# Fitting an antibody to a tryptophan-rich chitin-binding domain

One tryptophan stands out at this site: it sits on a target loop, touched by five residues of the antibody's heavy chain. The target is a chitin-binding type-3 domain-containing protein from an unclassified Streptomyces, and the binder is an antibody Fv.

Target: MAQSDWDFAKYSVKFAGVTPPTGTPTPTPTPTPTSCKPAWNSSTAYTGGTEVSYEQHNWKAKWWTQNEVPGASTWGPWQDEGAC

Starting binder: VH: DVQLQESGPSLVKPSQTLSLTCSVTGDSVTRIPSSWIRKFPGNRLEYMGYVNSQGIPFYNPSLKSRISITRDTSKNQYYLDLNSVTTEDTATYYCANIMAEYWGQGTLVTVSA VL: DIVLTQSPATLSVTPGNSVSLSCRASQSIDDNLHWYQQKSHESPRLLIKAASERASGIPSRFSGSGSGTDFTLSINSVETEDFGMYFCQQFMFPYFTFGGGTKLEIK

Predicted structure:
């Protein structure tokens, strides 16, 4: 069965160029929230590169995996991609 | 630093079980996904299978019911058992982590009468 | 079933020259490909991760490119310690298939 839920394009945050008056600091940009990918499922097989969500984080498979909980092992297949 | 070292017989007779040990230092077999890879004469590599940190095995279907990978946490070792060997199983056997970032030195196993 | 076809099977080169080694997948594996080097009497060594990322400690003369089905390992200014076998491996699908290898030898 072919995997149909590939990664959505990652957002790049674009900052408008603003030249404030002399002595006024440029505002620090606010990070763009990352949406949560589809939830990890213990019975689903994931191809390398697939992203899922688990416990408020997105995770990317470093290799093909099935039934391996994201974050359970530092040597495991899931790379933490940050909070969502 | 993680280090892996294979040990076991260098000669096995056809129809017997090939049994190899991988000794791990520098980290625990409960955290390192434990895999076996072999290199045939003629320089072909085959990923044989692995056991993940949860103890769940995943085996190459070409080896299917013949292969077993197990571990012993008290000795910090994991094992390969390959049943019913033939001369086509003659190869250099490597233990490695799942993505082969760390490899043992390899051990040549010859299957012959 | 994923088949990785490496070409050429043997590549002869004079040290100082540059070479490119090919790995082609039977279906798309995106960037899910590693390159390994194995010198005589040594274990394989990871060179390139995920098609293009050099592994730690790998000299900059090694580089990887490609995605989908066609992948290239490039070695600029081959050195005498570079001779040996080179393998590609996919990790997108189960059973982490290896290619058949390319032997790099002195001309």
């Amino acid at each position: 069965m072919a995997q149909s839920d590939w990664d959505f394009a990652k957002y790049s945050v674009k900052f408008a160029g603003v030249t404030p008056p002399t002595g006024t600091p440029t505002p620090t940009p606010t990070p763009t929230p990352t949406s949560c990918k589809p939830a990890w499922n213990s019975s689903t097989a994931y191809t390398g590169g697939t992203e899922v969500s688990y416990e408020q984080h997105n995770w990317k498979a470093k290799w093909w995996t099935q039934n391996e909980v994201p974050g359970a092992s530092t040597w495991g297949p899931w790379q933490d991609e940050g909070a969502c | 630093d993680v280090q892996l070292q294979e040990s076991g017989p260098s000669l096995v007779k056809p129809s017997q079980t090939l049994s190899l040990t991988c000794s791990v230092t520098g980290d625990s077999v409960t955290r390192i996904p434990s895999s076996w890879i072999r290199k045939f004469p003629g320089n072909r590599l085959e990923y044989m299978g692995y056991v993940n940190s949860q103890g769940i095995p995943f085996y190459n279907p070409s080896l299917k019911s013949r292969i077993s990978i197990t571990r012993d946490t008290s000795k910090n070792q994991y094992y390969l058992d390959l049943n019913s060997v033939t001369t086509e199983d003659t190869a250099t056997y490597y233990c490695a982590n799942i993505m082969a970032e760390y490899w043992g030195q390899g051990t040549l196993v010859t299957v012959s009468a | 079933d994923i088949v990785l076809t490496q070409s050429p099977a043997t590549l002869s080169v004079t040290p100082g020259n540059s070479v490119s080694l090919s790995c082609r997948a039977s279906q798309s594996i995106d960037d899910n490909l590693h390159w390994y080097q194995q010198k005589s009497h040594e274990s394989p060594r990871l060179l390139i991760k995920a098609a293009s990322e050099r592994a730690s400690g790998i000299p900059s003369r090694f580089s990887g490119s490609g995605s989908g089905t066609d992948f290239t390992l490039s070695i600029n200014s081959v050195e005498t310690e570079d001779f040996g076998m080179y393998f590609c491996q996919q990790f997108m699908f189960p059973y982490f298939t290896f290619g058949g290898g390319t032997k790099l030898e002195i001309k």

All structures and binding changes here come from a computational model, not from measurement.

Numbering is sequential along each chain. Binder residues are labelled heavy-chain or light-chain; all others are the target's. That tryptophan is Trp75. Both chains also meet Trp63 and Trp64, and the light chain reaches Thr47 and Gly48. Each mutant is compared with the parent sequence, the best design so far.

## Mutant 1

Does heavy-chain I56S with light-chain M92T/F96L make the binder stickier? No, it is predicted to be far less sticky. In the parent, light-chain Met92 lies against Thr47 and Phe96 against Trp63, while heavy-chain Ile56 grazes Asn67. Smaller side chains may weaken that support, but no reliable pose emerges to check.

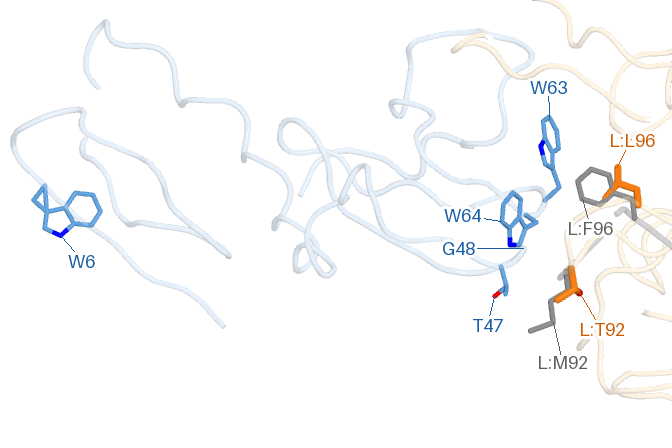
Light-chain M92T/F96L near Thr47, Gly48, Trp63 and Trp64, with old side chains gray, new ones orange and target residues blue. Each close-up shows one of several predicted models, with close polar atoms joined by dashes; the text counts only contacts that most of the models share.

## Mutant 2

Suppose we order heavy-chain I32V/S53A: is binding better or worse? Neither; the prediction is about the same. In the heavy chain, Val32 keeps isoleucine's contact with Trp75, and Ala53 only brushes Glu68 and Ser73.

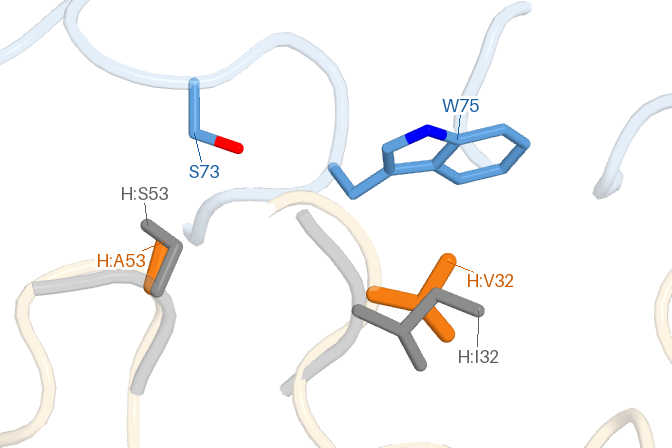
Heavy-chain I32V/S53A near Ser73 and Trp75, with the old binder overlaid on the new pose.

## Mutant 3

Is heavy-chain S53R with light-chain F93L/P94A a help or a hindrance? Neither, by prediction. The pose shifts, and heavy-chain Arg53 forms a salt bridge with Glu68 and meets Trp75 and Gly76. Light-chain Ala94 still contacts Trp64, but Leu93 nearly loses Thr47, so gains and losses may cancel.

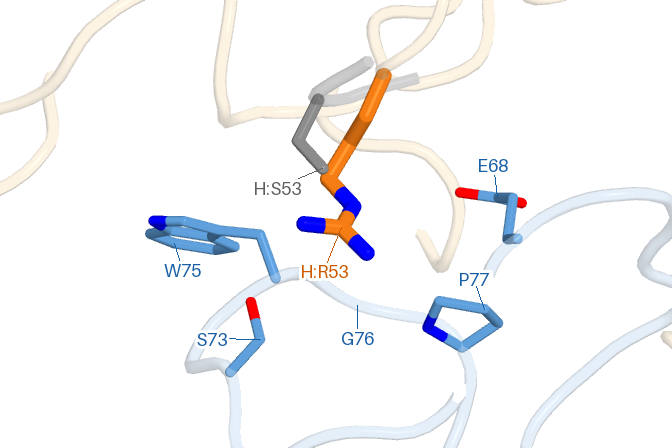
Heavy-chain S53R near Glu68, Ser73, Trp75 and Gly76.

## Mutant 4

Does heavy-chain I32L/Y102F with light-chain F96Y tighten the grip? No, the modelled grip weakens. Both heavy-chain replacements still meet Trp75, and light-chain Tyr96 keeps Trp63 while adding a hydrogen bond to the Trp64 backbone. These contacts do not explain the loss.

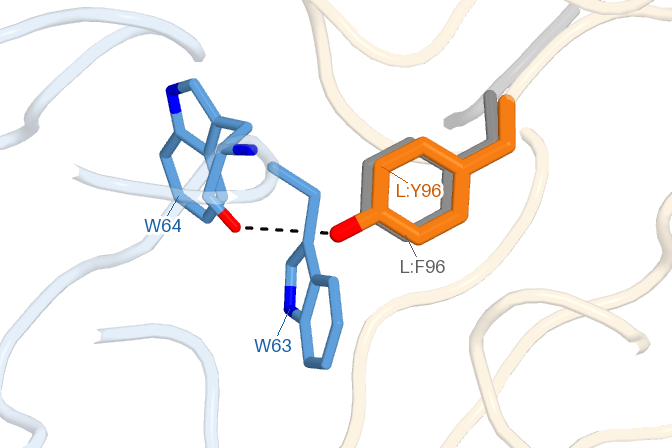
Light-chain F96Y beside Trp63 and Trp64.

## Mutant 5

If we order light-chain F93Y/P94M, should we expect better or worse binding? Better; predicted binding improves, and both swaps enter the parent sequence. The partners are unchanged: Thr47 for light-chain Tyr93, Trp64 for Met94. Flexible methionine may fit the indole ring better than proline, though either swap could be responsible.

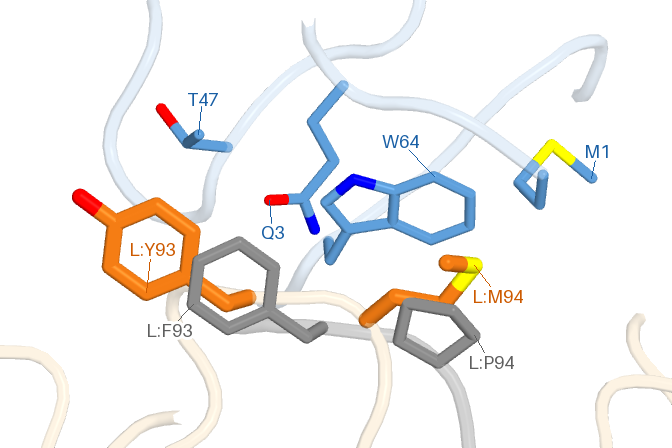
Light-chain F93Y/P94M near Thr47 and Trp64.

## Mutant 6

What is your verdict on heavy-chain I32R/Y50A/Y102W? A predicted hindrance. In the heavy chain, Arg32 still meets Trp75, but Trp102 does not, and Ala50 gives up a faint contact with Trp64. As the pose shifts, heavy-chain Val2, Asp27 and Pro33 also release Trp75, which probably outweighs new hydrogen bonds to Gln66 and Glu68.

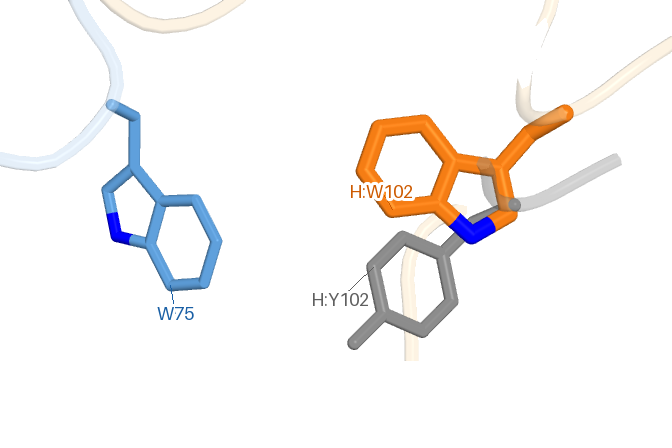
Heavy-chain Y102W and the target's Trp75.

## Mutant 7

Is the binder stickier with heavy-chain I32K/N52D and light-chain Y93F? No, it is computed to be less sticky. Heavy-chain Asp52 puts a negative charge beside Glu68, a likely repulsion. Heavy-chain Lys32 keeps Trp75 and light-chain Phe93 keeps Thr47, but the pose shifts, and heavy-chain Val2, Asp27 and Pro33 again leave Trp75.

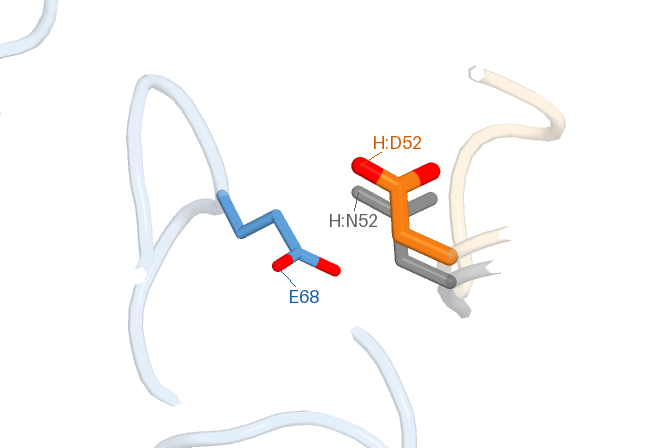
Heavy-chain N52D beside Glu68, with the old binder overlaid on the new pose.

## Mutant 8

Would heavy-chain I32Y/S53T with light-chain M92A bind better or worse? Worse; predicted binding drops. Heavy-chain Thr53 preserves the hydrogen bonds that serine now makes to Glu68, and light-chain Ala92 keeps its backbone bond to Gly48 but loses Thr47. Heavy-chain Tyr32 meets Trp75 while Val2 and Tyr102 lose it, which may contribute.

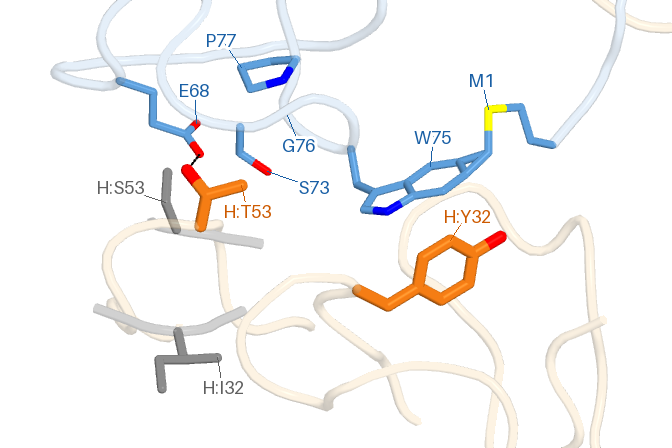
Heavy-chain S53T/I32Y near Glu68, Ser73 and Trp75.

## Mutant 9

How would you judge heavy-chain S53Q/E101F with light-chain F96Y? A large hindrance in the model, with no dependable pose. In the parent, heavy-chain Ser53 bonds to Glu68, heavy-chain Glu101 has no steady partner, and light-chain Phe96 rests on Trp63. Both mutants with light-chain F96Y lose, but neither isolates it.

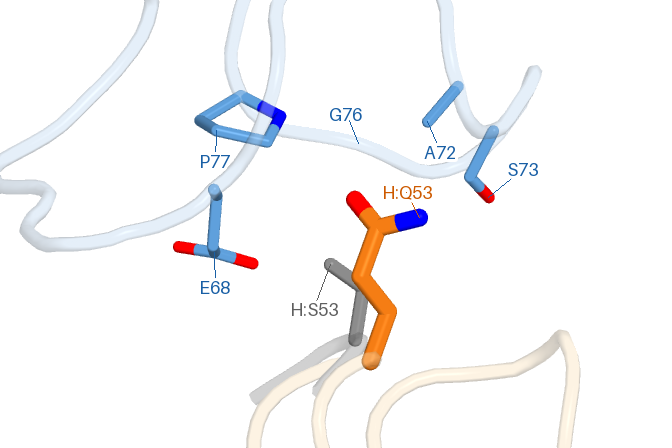
Heavy-chain S53Q near Glu68 and Ser73, with the mutant overlaid on the earlier pose.

## Mutant 10

Does heavy-chain R31N/I56R/F58W add stickiness? No, predicted stickiness is about equal. In a shifted pose, heavy-chain Trp58 extends phenylalanine's Trp64 contact to Gln66, Asn31 makes a backbone hydrogen bond to Ser73, and Arg56 only grazes Gln66. Extra contacts need not bring a gain.

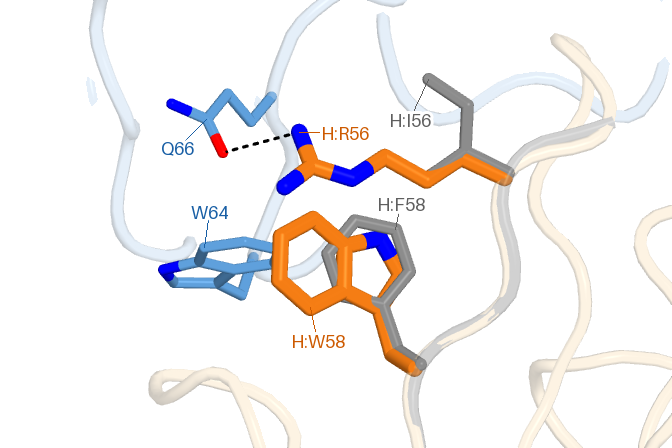
Heavy-chain F58W/I56R near Trp64 and Gln66, with the old binder overlaid on the new pose.

## Mutant 11

Should we expect better or worse from light-chain N32V/F91L/M92A? Better; modelled binding improves, and all three swaps carry forward. In the light chain, Val32 touches Gly48 without asparagine's hydrogen bond, Leu91 keeps Trp63 but loses Lys62, and Ala92 loses Thr47. The backbone bonds to Trp64 and Gly48 survive, and light-chain Asp31 gains a salt bridge with Lys60. Perhaps the trimmed side chains let that pair meet.

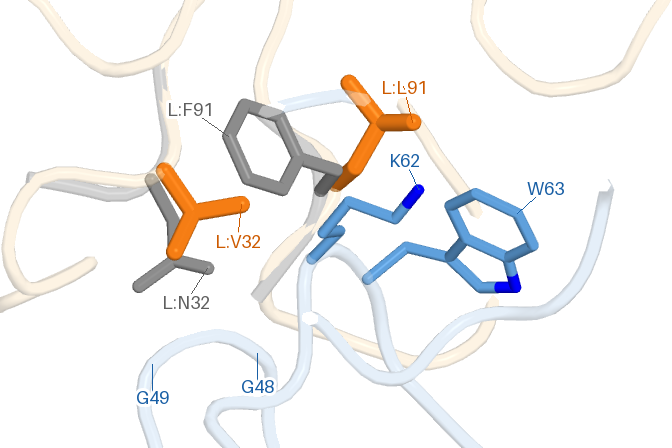
Light-chain F91L/N32V near Gly48, Lys62 and Trp63, with the old binder overlaid on the new pose.

## Mutant 12

Does light-chain V32A/M94V help or hinder? It hinders, according to the prediction. Light-chain Ala32 still meets Gly48 and Val94 still meets Trp64, while heavy-chain Met99 gains Lys62. The shorter side chains may fill their spaces less well, though the contacts do not settle it.

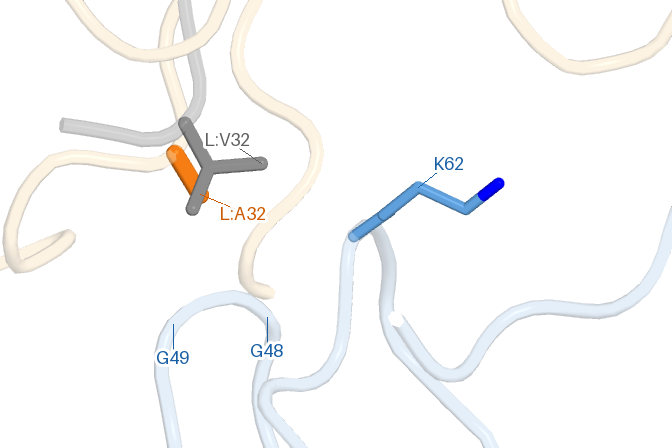
Light-chain V32A near Gly48, Gly49 and Lys62.

## Mutant 13

Will heavy-chain S53T/Q54R/M99E make a stickier binder? Yes, it is predicted to, and this becomes the parent sequence. The pose shifts. Heavy-chain Thr53 keeps serine's bonds to Glu68 and adds packing against Glu68 and Ser73. Where glutamine only grazed, heavy-chain Arg54 lies along Asn67 and Glu68 and bonds to the Asn67 backbone; its positive charge plausibly suits this acidic spot. Heavy-chain Glu99 retains Trp63. No swap earns sole credit.

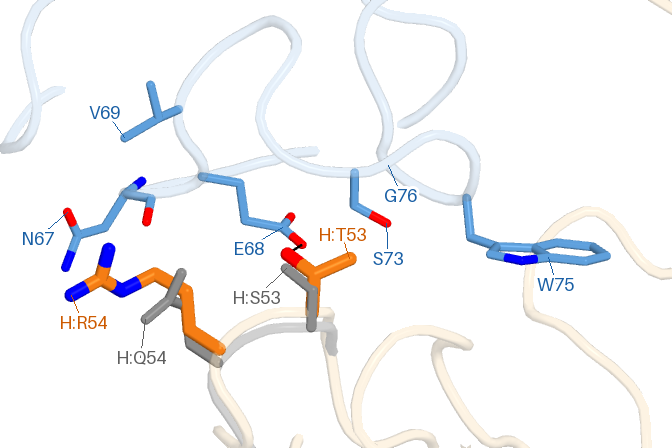
Heavy-chain S53T/Q54R near Asn67, Glu68 and Ser73.

## Mutant 14

Is an order of heavy-chain I32Y/F58Y/I98V likely to bind better or worse? Neither; computed binding is about the same. Heavy-chain Tyr32, Tyr58 and Val98 keep their predecessors' partners: Trp75, Trp64 and Trp63, respectively.

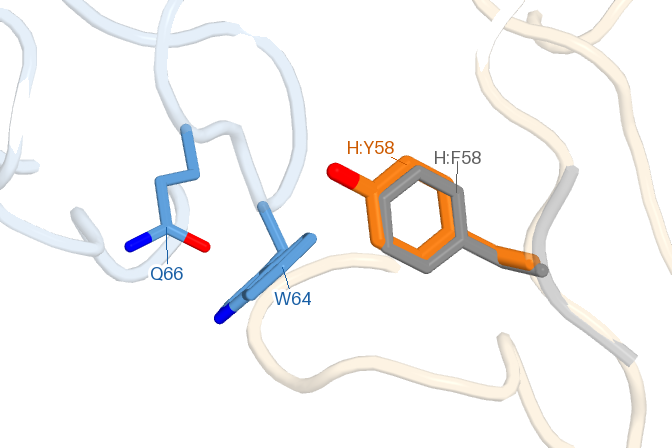
Heavy-chain F58Y near Trp64 and Gln66.

## Mutant 15

And your verdict on heavy-chain I32Y/I98V alone? Neither help nor hindrance in the model. Trp75 and Trp63 remain in contact. Comparison with the previous mutant suggests that the added hydroxyl of heavy-chain F58Y matters little.

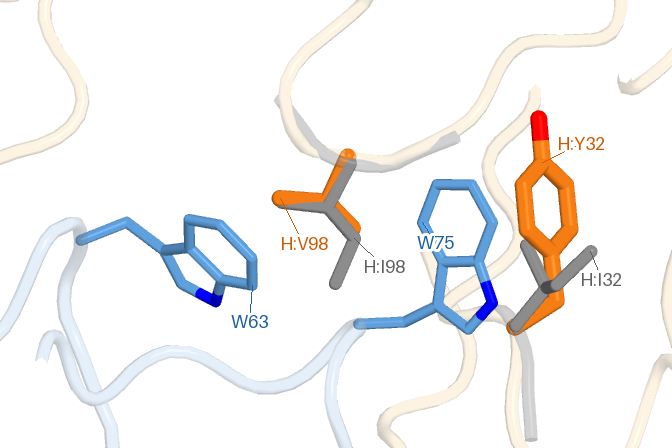
Heavy-chain I32Y/I98V near Trp63 and Trp75.

## Mutant 16

Does heavy-chain T53S with light-chain L91M/M94P strengthen binding? No, predicted binding weakens. Heavy-chain Ser53 keeps its hydrogen bonds but loses the packing against Glu68 and Ser73. Light-chain Met91 and Pro94 keep their partners, Trp63 and Trp64. Two swaps reverse parts of earlier gains, which may explain the drop.

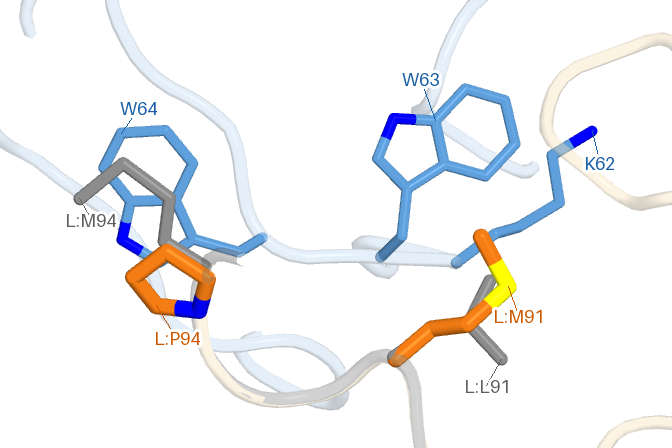
Light-chain L91M/M94P near Lys62, Trp63 and Trp64.

## What the target asks of a binder

The best design is mutant 13, carrying heavy-chain S53T/Q54R/M99E and light-chain N32V/F91L/M92A/F93Y/P94M. It is predicted to bind far better than the start, with a confidently modelled interface.

Final binder: VH: DVQLQESGPSLVKPSQTLSLTCSVTGDSVTRIPSSWIRKFPGNRLEYMGYVNTRGIPFYNPSLKSRISITRDTSKNQYYLDLNSVTTEDTATYYCANIEAEYWGQGTLVTVSA VL: DIVLTQSPATLSVTPGNSVSLSCRASQSIDDVLHWYQQKSHESPRLLIKAASERASGIPSRFSGSGSGTDFTLSINSVETEDFGMYFCQQLAYMYFTFGGGTKLEIK

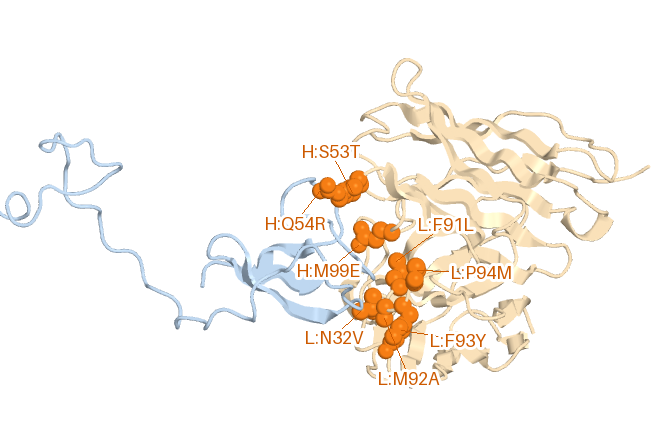
The final complex, with the target pale blue, the binder pale orange and changed side chains as orange spheres.

The predictions favor covering all three tryptophans with mostly nonpolar or aromatic side chains. Trp75 takes heavy-chain Val2, Ile32, Pro33 and Tyr102, plus a hydrogen bond from Asp27. Trp63 takes light-chain Leu91 and Phe96 with heavy-chain Ile98, and Trp64 takes light-chain Met94 and an aromatic at heavy-chain 58.

At Asn67 and Glu68, they favor hydrogen-bond donors such as heavy-chain Thr53 and Arg54. Around Gly48, they favor compact light-chain Val32 and Ala92, with Tyr93 on Thr47, Asp31 paired with Lys60, and the backbone bonds to Gly48 and Trp64 intact.

They caution against a negative charge beside Glu68, a positive charge at heavy-chain 32, replacing light-chain Phe96 and shortening light-chain Met94. Because every mutant combines swaps, these preferences remain inferences.